The target is a HAD hydrolase-like protein from a Chloroflexota bacterium.

Target sequence: MLCGMQLSAVFFTLDSIVVDDSAKPGASALLDALDARGVVSAVLTNNPSEPTRTLLETLELIPHALVGTDSERKPMPAPDLLFRACEVLDVPPWEVLLVDCSDAGRQTAASAGCLFAGMNTSGAFTIGGLEDVVGIVDGAGPSR

Starting binder sequence: MSRRERHRRLIREIRALYRRIRNGKSDDVERLRRLLEELEGIEGAEVRFFYTIFLERILRRRQ

Predicted complex (target, then binder):
């Protein structure tokens, strides 16, 4: 099922990379690894974007985009935040892997038509930590 | 051209140039700066801050 699949982006819910205002193990290294591979990244949050931006800046977690509920966007599990990130990064939803630790993320991915990597929860991929994401990206293979 | 279409073309151009500069296939940093300034002139706040950080990283590496 992964053969011939292309991933252009990995999106993270805030809780998948931050716990108690600290970066989860491997979060910064993962964002750097995605950038090195030409894979764009976004953080999605059900909060307003500005406080989340300040937090990410403080933690030196630098995605390509951050999308919050500003401008009255519907929160996850609605797909609206994910669709906005796709729009601003110019990637189609079917080339996106969404990483989250909850059923809300899984429902978001299903509604948007993107792949889901569940941290200790059900998904197309079940992962134990952020270190597993690079293998999923590399397994999909860049087309060049 | 609609604002959405202009934004999409701009993001595509920024991504392509950034990747070429990052991979050592271009050194046209001034063009990337101009594109980022144009991005600030349209709705796209979600990416504007982070691409500015990427530009700063590129400029630092040229030191």
């Amino acid at each position: 099922m992964l053969c011939g699949m292309q991933l252009s982006a990995v999106f993270f819910t805030l809780d998948s990379i931050v716990v108690d205002d600290s970066a989860k193990p491997g979060a910064s290294a993962l964002l750097d690894a995605l950038d090195a591979r030409g894979v764009v990244s976004a953080v999605l949050t059900n909060n307003p974007s500005e406080p989340t931006r300040t937090l990410l800046e403080t933690l030196e977690l630098i995605p390509h985009a951050l999308v919050g509920t500003d401008s009255e966007r519907k929160p996850m599990p609605a797909p609206d935040l994910l669709f906005r990130a796709c729009e601003v990064l110019d990637v189609p939803p079917w080339e996106v892997l969404l990483v989250d630790c909850s059923d809300a993320g899984r429902q978001t991915a299903a509604s948007a038509g993107c792949l889901f990597a569940g941290m200790n929860t059900s998904g197309a991929f079940t992962i134990g930590g952020l270190e597993d994401v690079v293998g999923i990206v590399d397994g999909a293979g860049p087309s060049r | 051209m609609s604002r959405r279409e202009r934004h999409r073309r701009l993001i595509r151009e920024i991504r392509a140039l950034y990747r070429r500069i990052r991979n050592g296939k271009s050194d046209d940093v001034e063009r990337l700066r101009r594109l980022l300034e144009e991005l600030e002139g349209i709705e796209g706040a979600e990416v504007r801050f982070f691409y500015t950080i990427f530009l700063e990283r590129i400029l630092r590496r040229r030191q």

All structures here are models, and every effect on binding was computed rather than measured in an experiment.

## Design 1: E46K

The substitution E46K, in the binder's third helix, was predicted to bind far worse than the starting design, which served as the template. E46 had formed salt bridges with the target's R73 and R84, rested against its V88 and made a backbone hydrogen bond with its L66. Lysine brought a positive charge to a spot beside two arginines, so repulsion is a plausible cause, although the variant could not be placed reliably on the target. It was not kept.

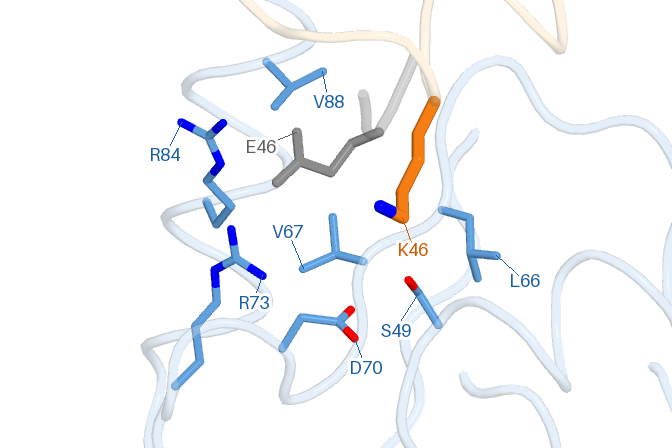
E46K near the target's L66, R73, R84 and V88, with the old side chain in gray, the new one in orange and target residues in blue. Throughout, dashed lines are the polar contacts of just the one model drawn; the text follows the consensus of the predictions, so the two can differ.

## Design 2: Y51L

With Y51L, also in the third helix, predicted binding was reduced. The tyrosine had only grazed the target's H64, and the shorter leucine made no consistent contact. So faint an interaction explains little of the loss, and the template kept Y51.

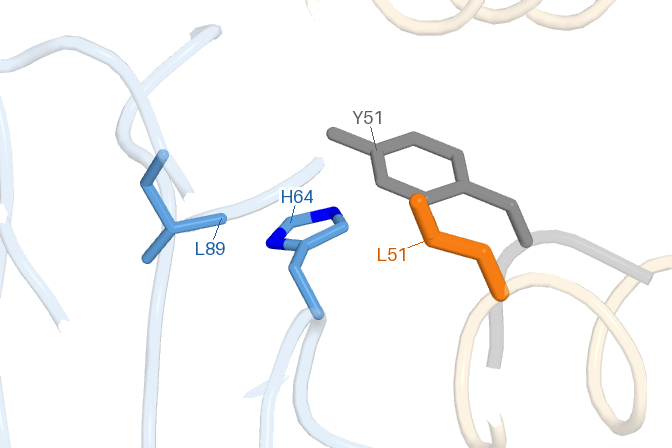
Y51L beside the target's H64 and L89.

## Design 3: R8Q

R8Q, in the binder's first helix, came out behind in the prediction. Both arginine and glutamine lay against D90, in a target loop. Since the contact survived, the likely difference was charge: a neutral amide offers an aspartate less attraction than arginine does. R8 stayed.

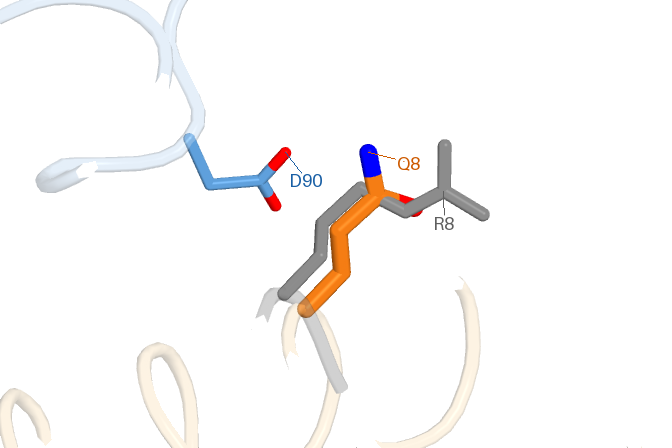
R8Q next to the target's D90.

## Design 4: R15M

Changing the first helix with R15M was expected to hurt binding. R15 had leaned on the target's V40 while hydrogen bonding to the backbone of its L89 and D90. Methionine is long enough to offer similar nonpolar contact, but it cannot donate hydrogen bonds to backbone carbonyls. That may be why the model found no dependable placement for this design, which was set aside.

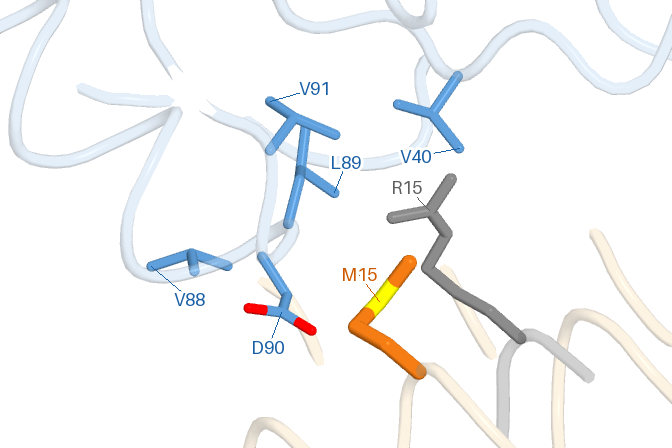
R15M among the target's V40, L89 and D90.

## Design 5: V47D

The predicted effect of V47D was negative. In the binder's third helix, V47 had sat against the target's A65 and V88, both nonpolar. Aspartate would have to shed water to occupy that patch, a probable penalty, though the variant's position on the target was too uncertain to confirm it. The valine was retained.

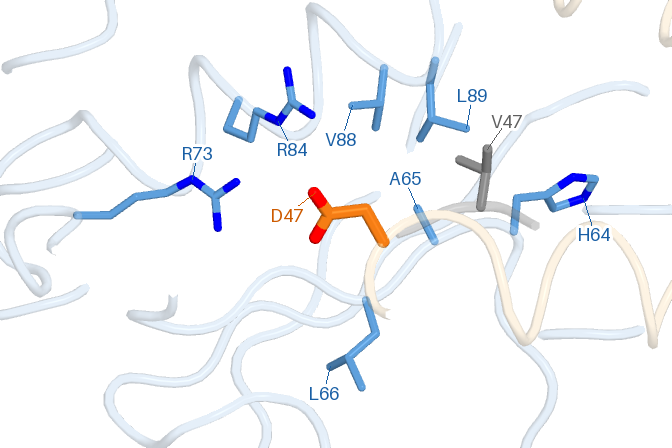
V47D, with the variant laid onto the earlier design's pose, near the target's A65 and V88.

## Design 6: R8K and R22W

Together, R8K and R22W were predicted to bind much worse, and neither was kept. In the template's first helix, R8 had touched the target's D90, while R22 had lain against its D35 and A36 and formed a salt bridge with D35. Lysine preserved the charge at position 8, whereas tryptophan put a bulky neutral ring beside an acid. R22W is therefore the more obvious suspect, but with two changes and no trustworthy model of the complex, the blame could not be assigned.

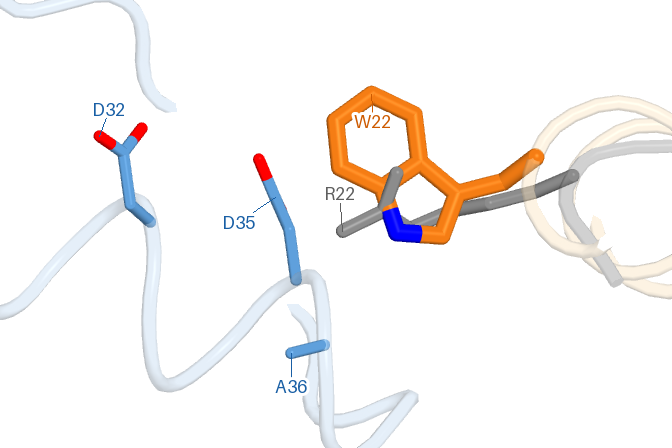
R22W beside the target's D32, D35 and A36.

## Design 7: F54E

F54E left predicted binding about the same. The phenylalanine, in the third helix, had rested on I62 and H64 in a target loop, and glutamate made no lasting contact there. Elsewhere, the binder's R19 gained a salt bridge with the target's D35, and its R12 and F49 gained contact with the target's D90 and I62, respectively. These may have offset the loss, or the ring may have contributed little. The template did not change.

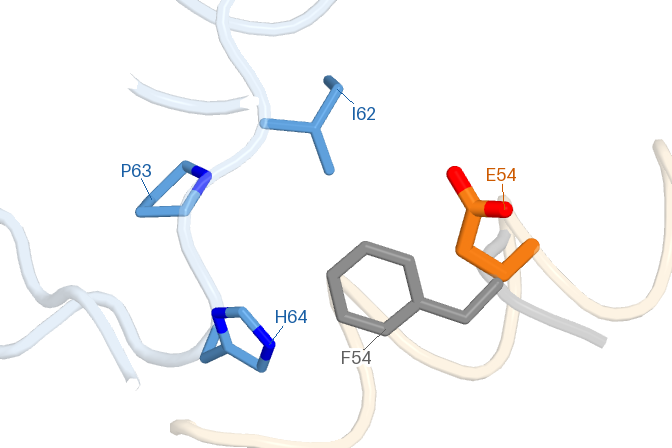
F54E facing the target's I62, P63 and H64.

## Design 8: E46W and Y51I

The pair E46W and Y51I came out far behind in the prediction. Tryptophan removed the acid that had paired with the target's R73 and R84, and isoleucine replaced a tyrosine that had brushed its H64. Either could have mattered, especially as Y51L alone had been unfavorable. No convincing bound arrangement emerged to distinguish them, and the pair was dropped.

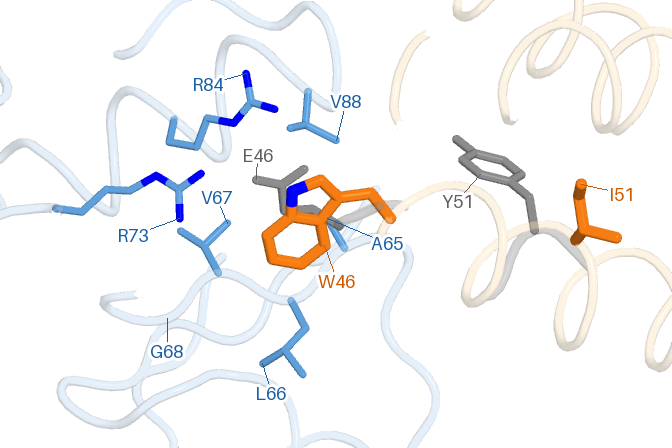
E46W and Y51I, with the target's L66, R73, R84 and V88.

## Design 9: G41D and F54K

Predicted binding was greatly improved by G41D and F54K. Position 41, in a binder loop, had no regular contact with the target before or after. K54 kept the phenylalanine's contacts with the target's I62 and H64, and added contact with P63, a hydrogen bond to the I62 backbone and a salt bridge with D35. The binder's R48 also gained a hydrogen bond to the target's S49.

Lysine seems well suited here, since its carbon chain can lie along the loop while its charged tip reaches an acid that glutamate would repel. Still, neither substitution was tested alone, so the credit belongs to the pair. This design became the template.

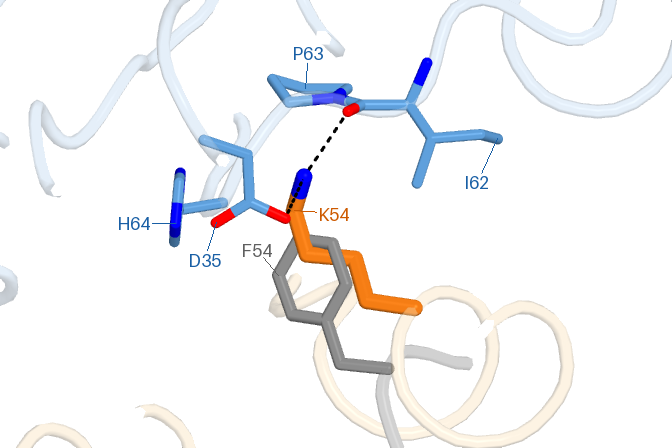
F54K with the target's D35, I62, P63 and H64.

## Design 10: R48D

R48D made little difference to predicted binding. In the third helix, R48 had formed a salt bridge with the target's E50 and a hydrogen bond with its S49. Aspartate lost both but paired with the target's R53, and the backbone hydrogen bond with its L66 persisted. Because this target helix offers both charges, one salt bridge apparently stood in for another. The template kept R48.

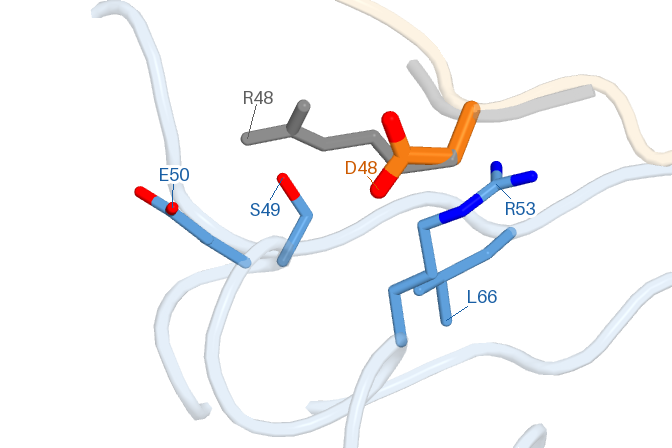
R48D near the target's S49, E50, R53 and L66.

## Design 11: R19Q

The design carrying R19Q, in the first helix, was predicted to bind better and became the template. Glutamine kept the arginine's hydrogen bond to the backbone of the target's D35 but gave up the salt bridge with that residue. Farther along the interface, the binder's H7 gained a hydrogen bond to the backbone of the target's V88, while I11 lost contact with V88. A small adjustment of the helix may have helped, but the contacts at position 19 do not account for the gain.

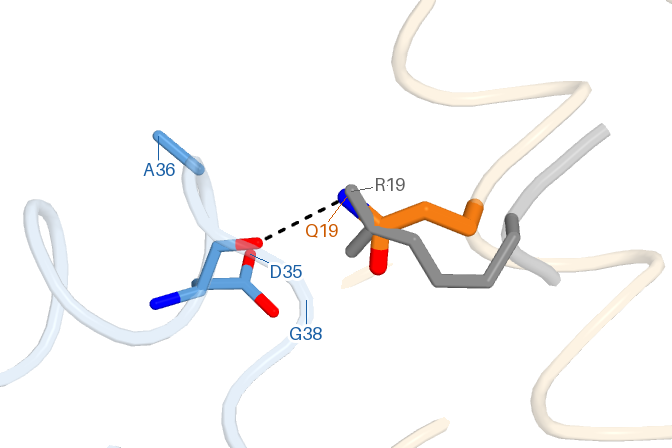
R19Q beside the target's D35, A36 and G38.

## Design 12: R4E

For R4E, near the start of the first helix, the predicted effect was negative. R4 had formed a salt bridge with the target's E87, and glutamate made no stable contact in its place. The binder's H7 also lost its new hydrogen bond to the target's V88, although I11 regained contact there. In this template, losing those two polar links may have loosened the end of the helix. The substitution was not adopted.

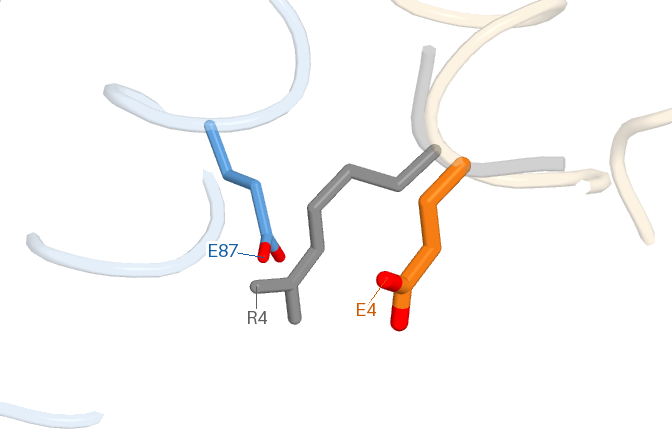
R4E opposite the target's E87.

## Design 13: E46W

On its own, E46W came out ahead in the prediction and was carried forward. The binder shifted on the target. Where E46 had paired with the target's R73 and R84, tryptophan lay among its R53, L56, E57, I62, P63, A65 and L66 and hydrogen bonded to the P63 backbone. The two arginines still had partners: the binder's E43 bridged to both, despite sitting close to the target's acidic D70, and D41 gained a salt bridge with R84.

The large ring probably helped by covering a broad, partly nonpolar surface while other acids took over the old job. Design 8 had included the same tryptophan, but with Y51I and without D41, K54 or Q19, so its value appears to depend on the surrounding sequence.

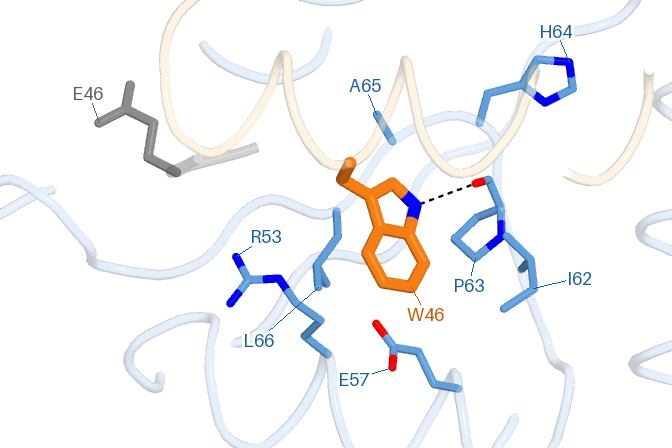
E46W, with the old binder laid onto the new pose, among the target's R53, E57, I62, P63, A65 and L66.

## Design 14: Q19R

Restoring arginine with Q19R left predicted binding essentially unchanged. In the shifted pose, Q19 had only skimmed the target's D35 and G38, and arginine made similarly faint contact with its R144. Position 19 now seemed peripheral, which could explain why the earlier preference had faded. Q19 remained in the template.

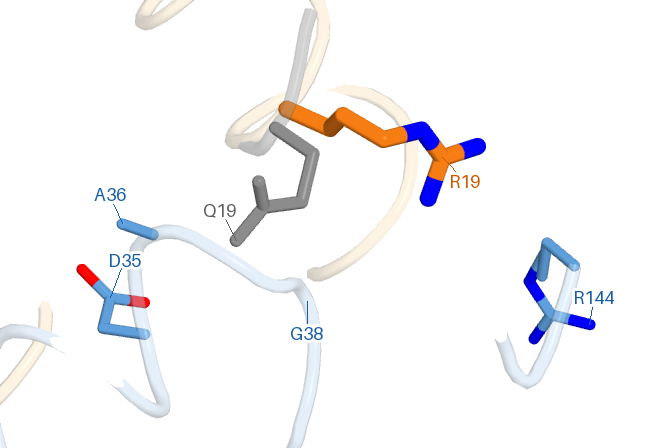
Q19R near the target's D35, G38 and R144.

## Design 15: I11K and E43Q

I11K combined with E43Q was expected to hurt binding badly. In the first helix, I11 had nestled against the target's L89 and D90; lysine instead hydrogen bonded to the V88 backbone, and the binder's nearby H7 lost its hold on the target's E87 and V88. In the third helix, Q43 gained a hydrogen bond to the target's L66 backbone and eased the like-charge encounter with D70, but gave up the salt bridges to R73 and R84. Both sets of losses could have contributed, and neither substitution was kept.

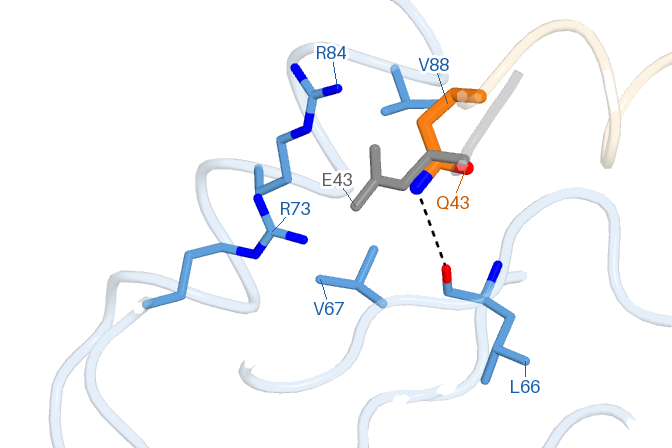
E43Q with the target's L66, R73, R84 and V88.

## Design 16: R4E and I42Q

With R4E and I42Q together, predicted binding was improved, and both entered the template. E4 again gave up the salt bridge with the target's E87. At the start of the third helix, I42 had lightly touched the target's S49, R53 and D70, and glutamine stayed in marginal contact with S49 and D70. Elsewhere, the binder's R15 regained a hydrogen bond to the target's D90 backbone and R22 added a salt bridge with D32, while R8 lost a salt bridge with D90.

Glutamine may suit those polar surroundings better than isoleucine, but the local contacts do not settle it. R4E alone had been unfavorable in a different template, so that comparison does not isolate I42Q.

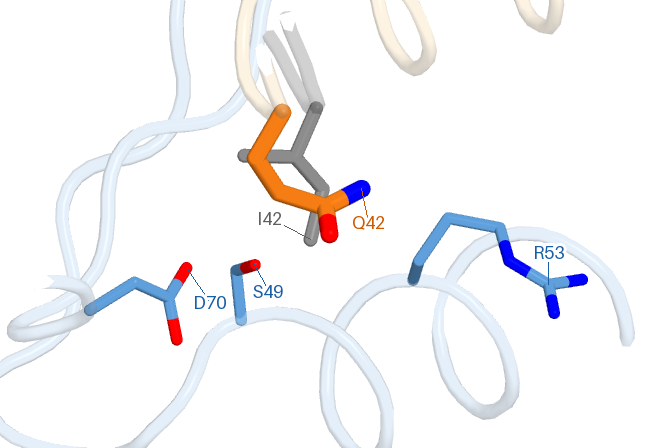
I42Q near the target's S49, R53 and D70.

## The resulting binder

Design 16 was the best overall. It carried R4E, R19Q, G41D, I42Q, E46W and F54K, had a confidently modelled interface, and was predicted to bind far better than the starting design.

Final binder sequence: MSREERHRRLIREIRALYQRIRNGKSDDVERLRRLLEELEDQEGAWVRFFYTIKLERILRRRQ

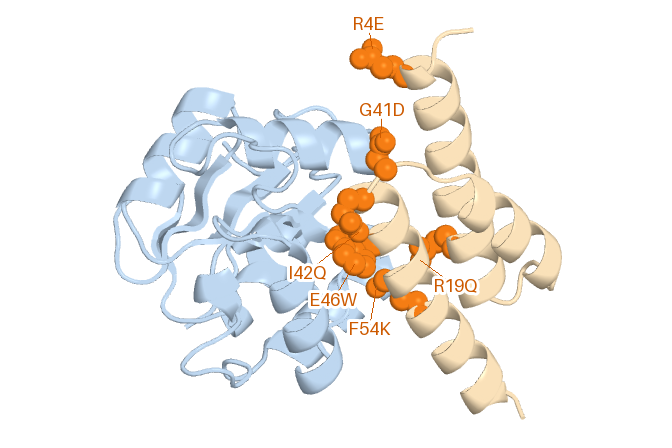
The whole final complex, with the target in pale blue, the binder in pale orange and side chains that differ from the start as orange spheres.

## What this target wants

Along the binder's first helix, the predictions favor positive charge and hydrogen bond donors: R8 and R12 at the target's D90, R15 at the backbone of L89 and D90, and R22 at D32 and D35. H7 and the nonpolar I11 complete the grip on the target's E87 to D90 stretch.

In the third helix, the favored models place the binder's nonpolar V47, F50 and I53 over the target's I62 to L66 segment, with Y51 beside H64 and K54 reaching across to D35. The target's R73 and R84 appear to want an acidic partner, supplied first by the binder's E46 and later by E43, with D41 assisting at R84. In that later arrangement, the predictions favor tryptophan at position 46. Binder position 48 tolerated either charge, while preferences at 4 and 19 depended on context.

The predictions argue against a positive charge facing the target's arginine pair, an acid at binder position 47, removing the arginines at 8 or 15, and swapping Y51 for leucine. They also counsel caution with a bulky ring at 22, a charge at 11 or a neutral residue at 43, although each of those was tested only alongside another substitution.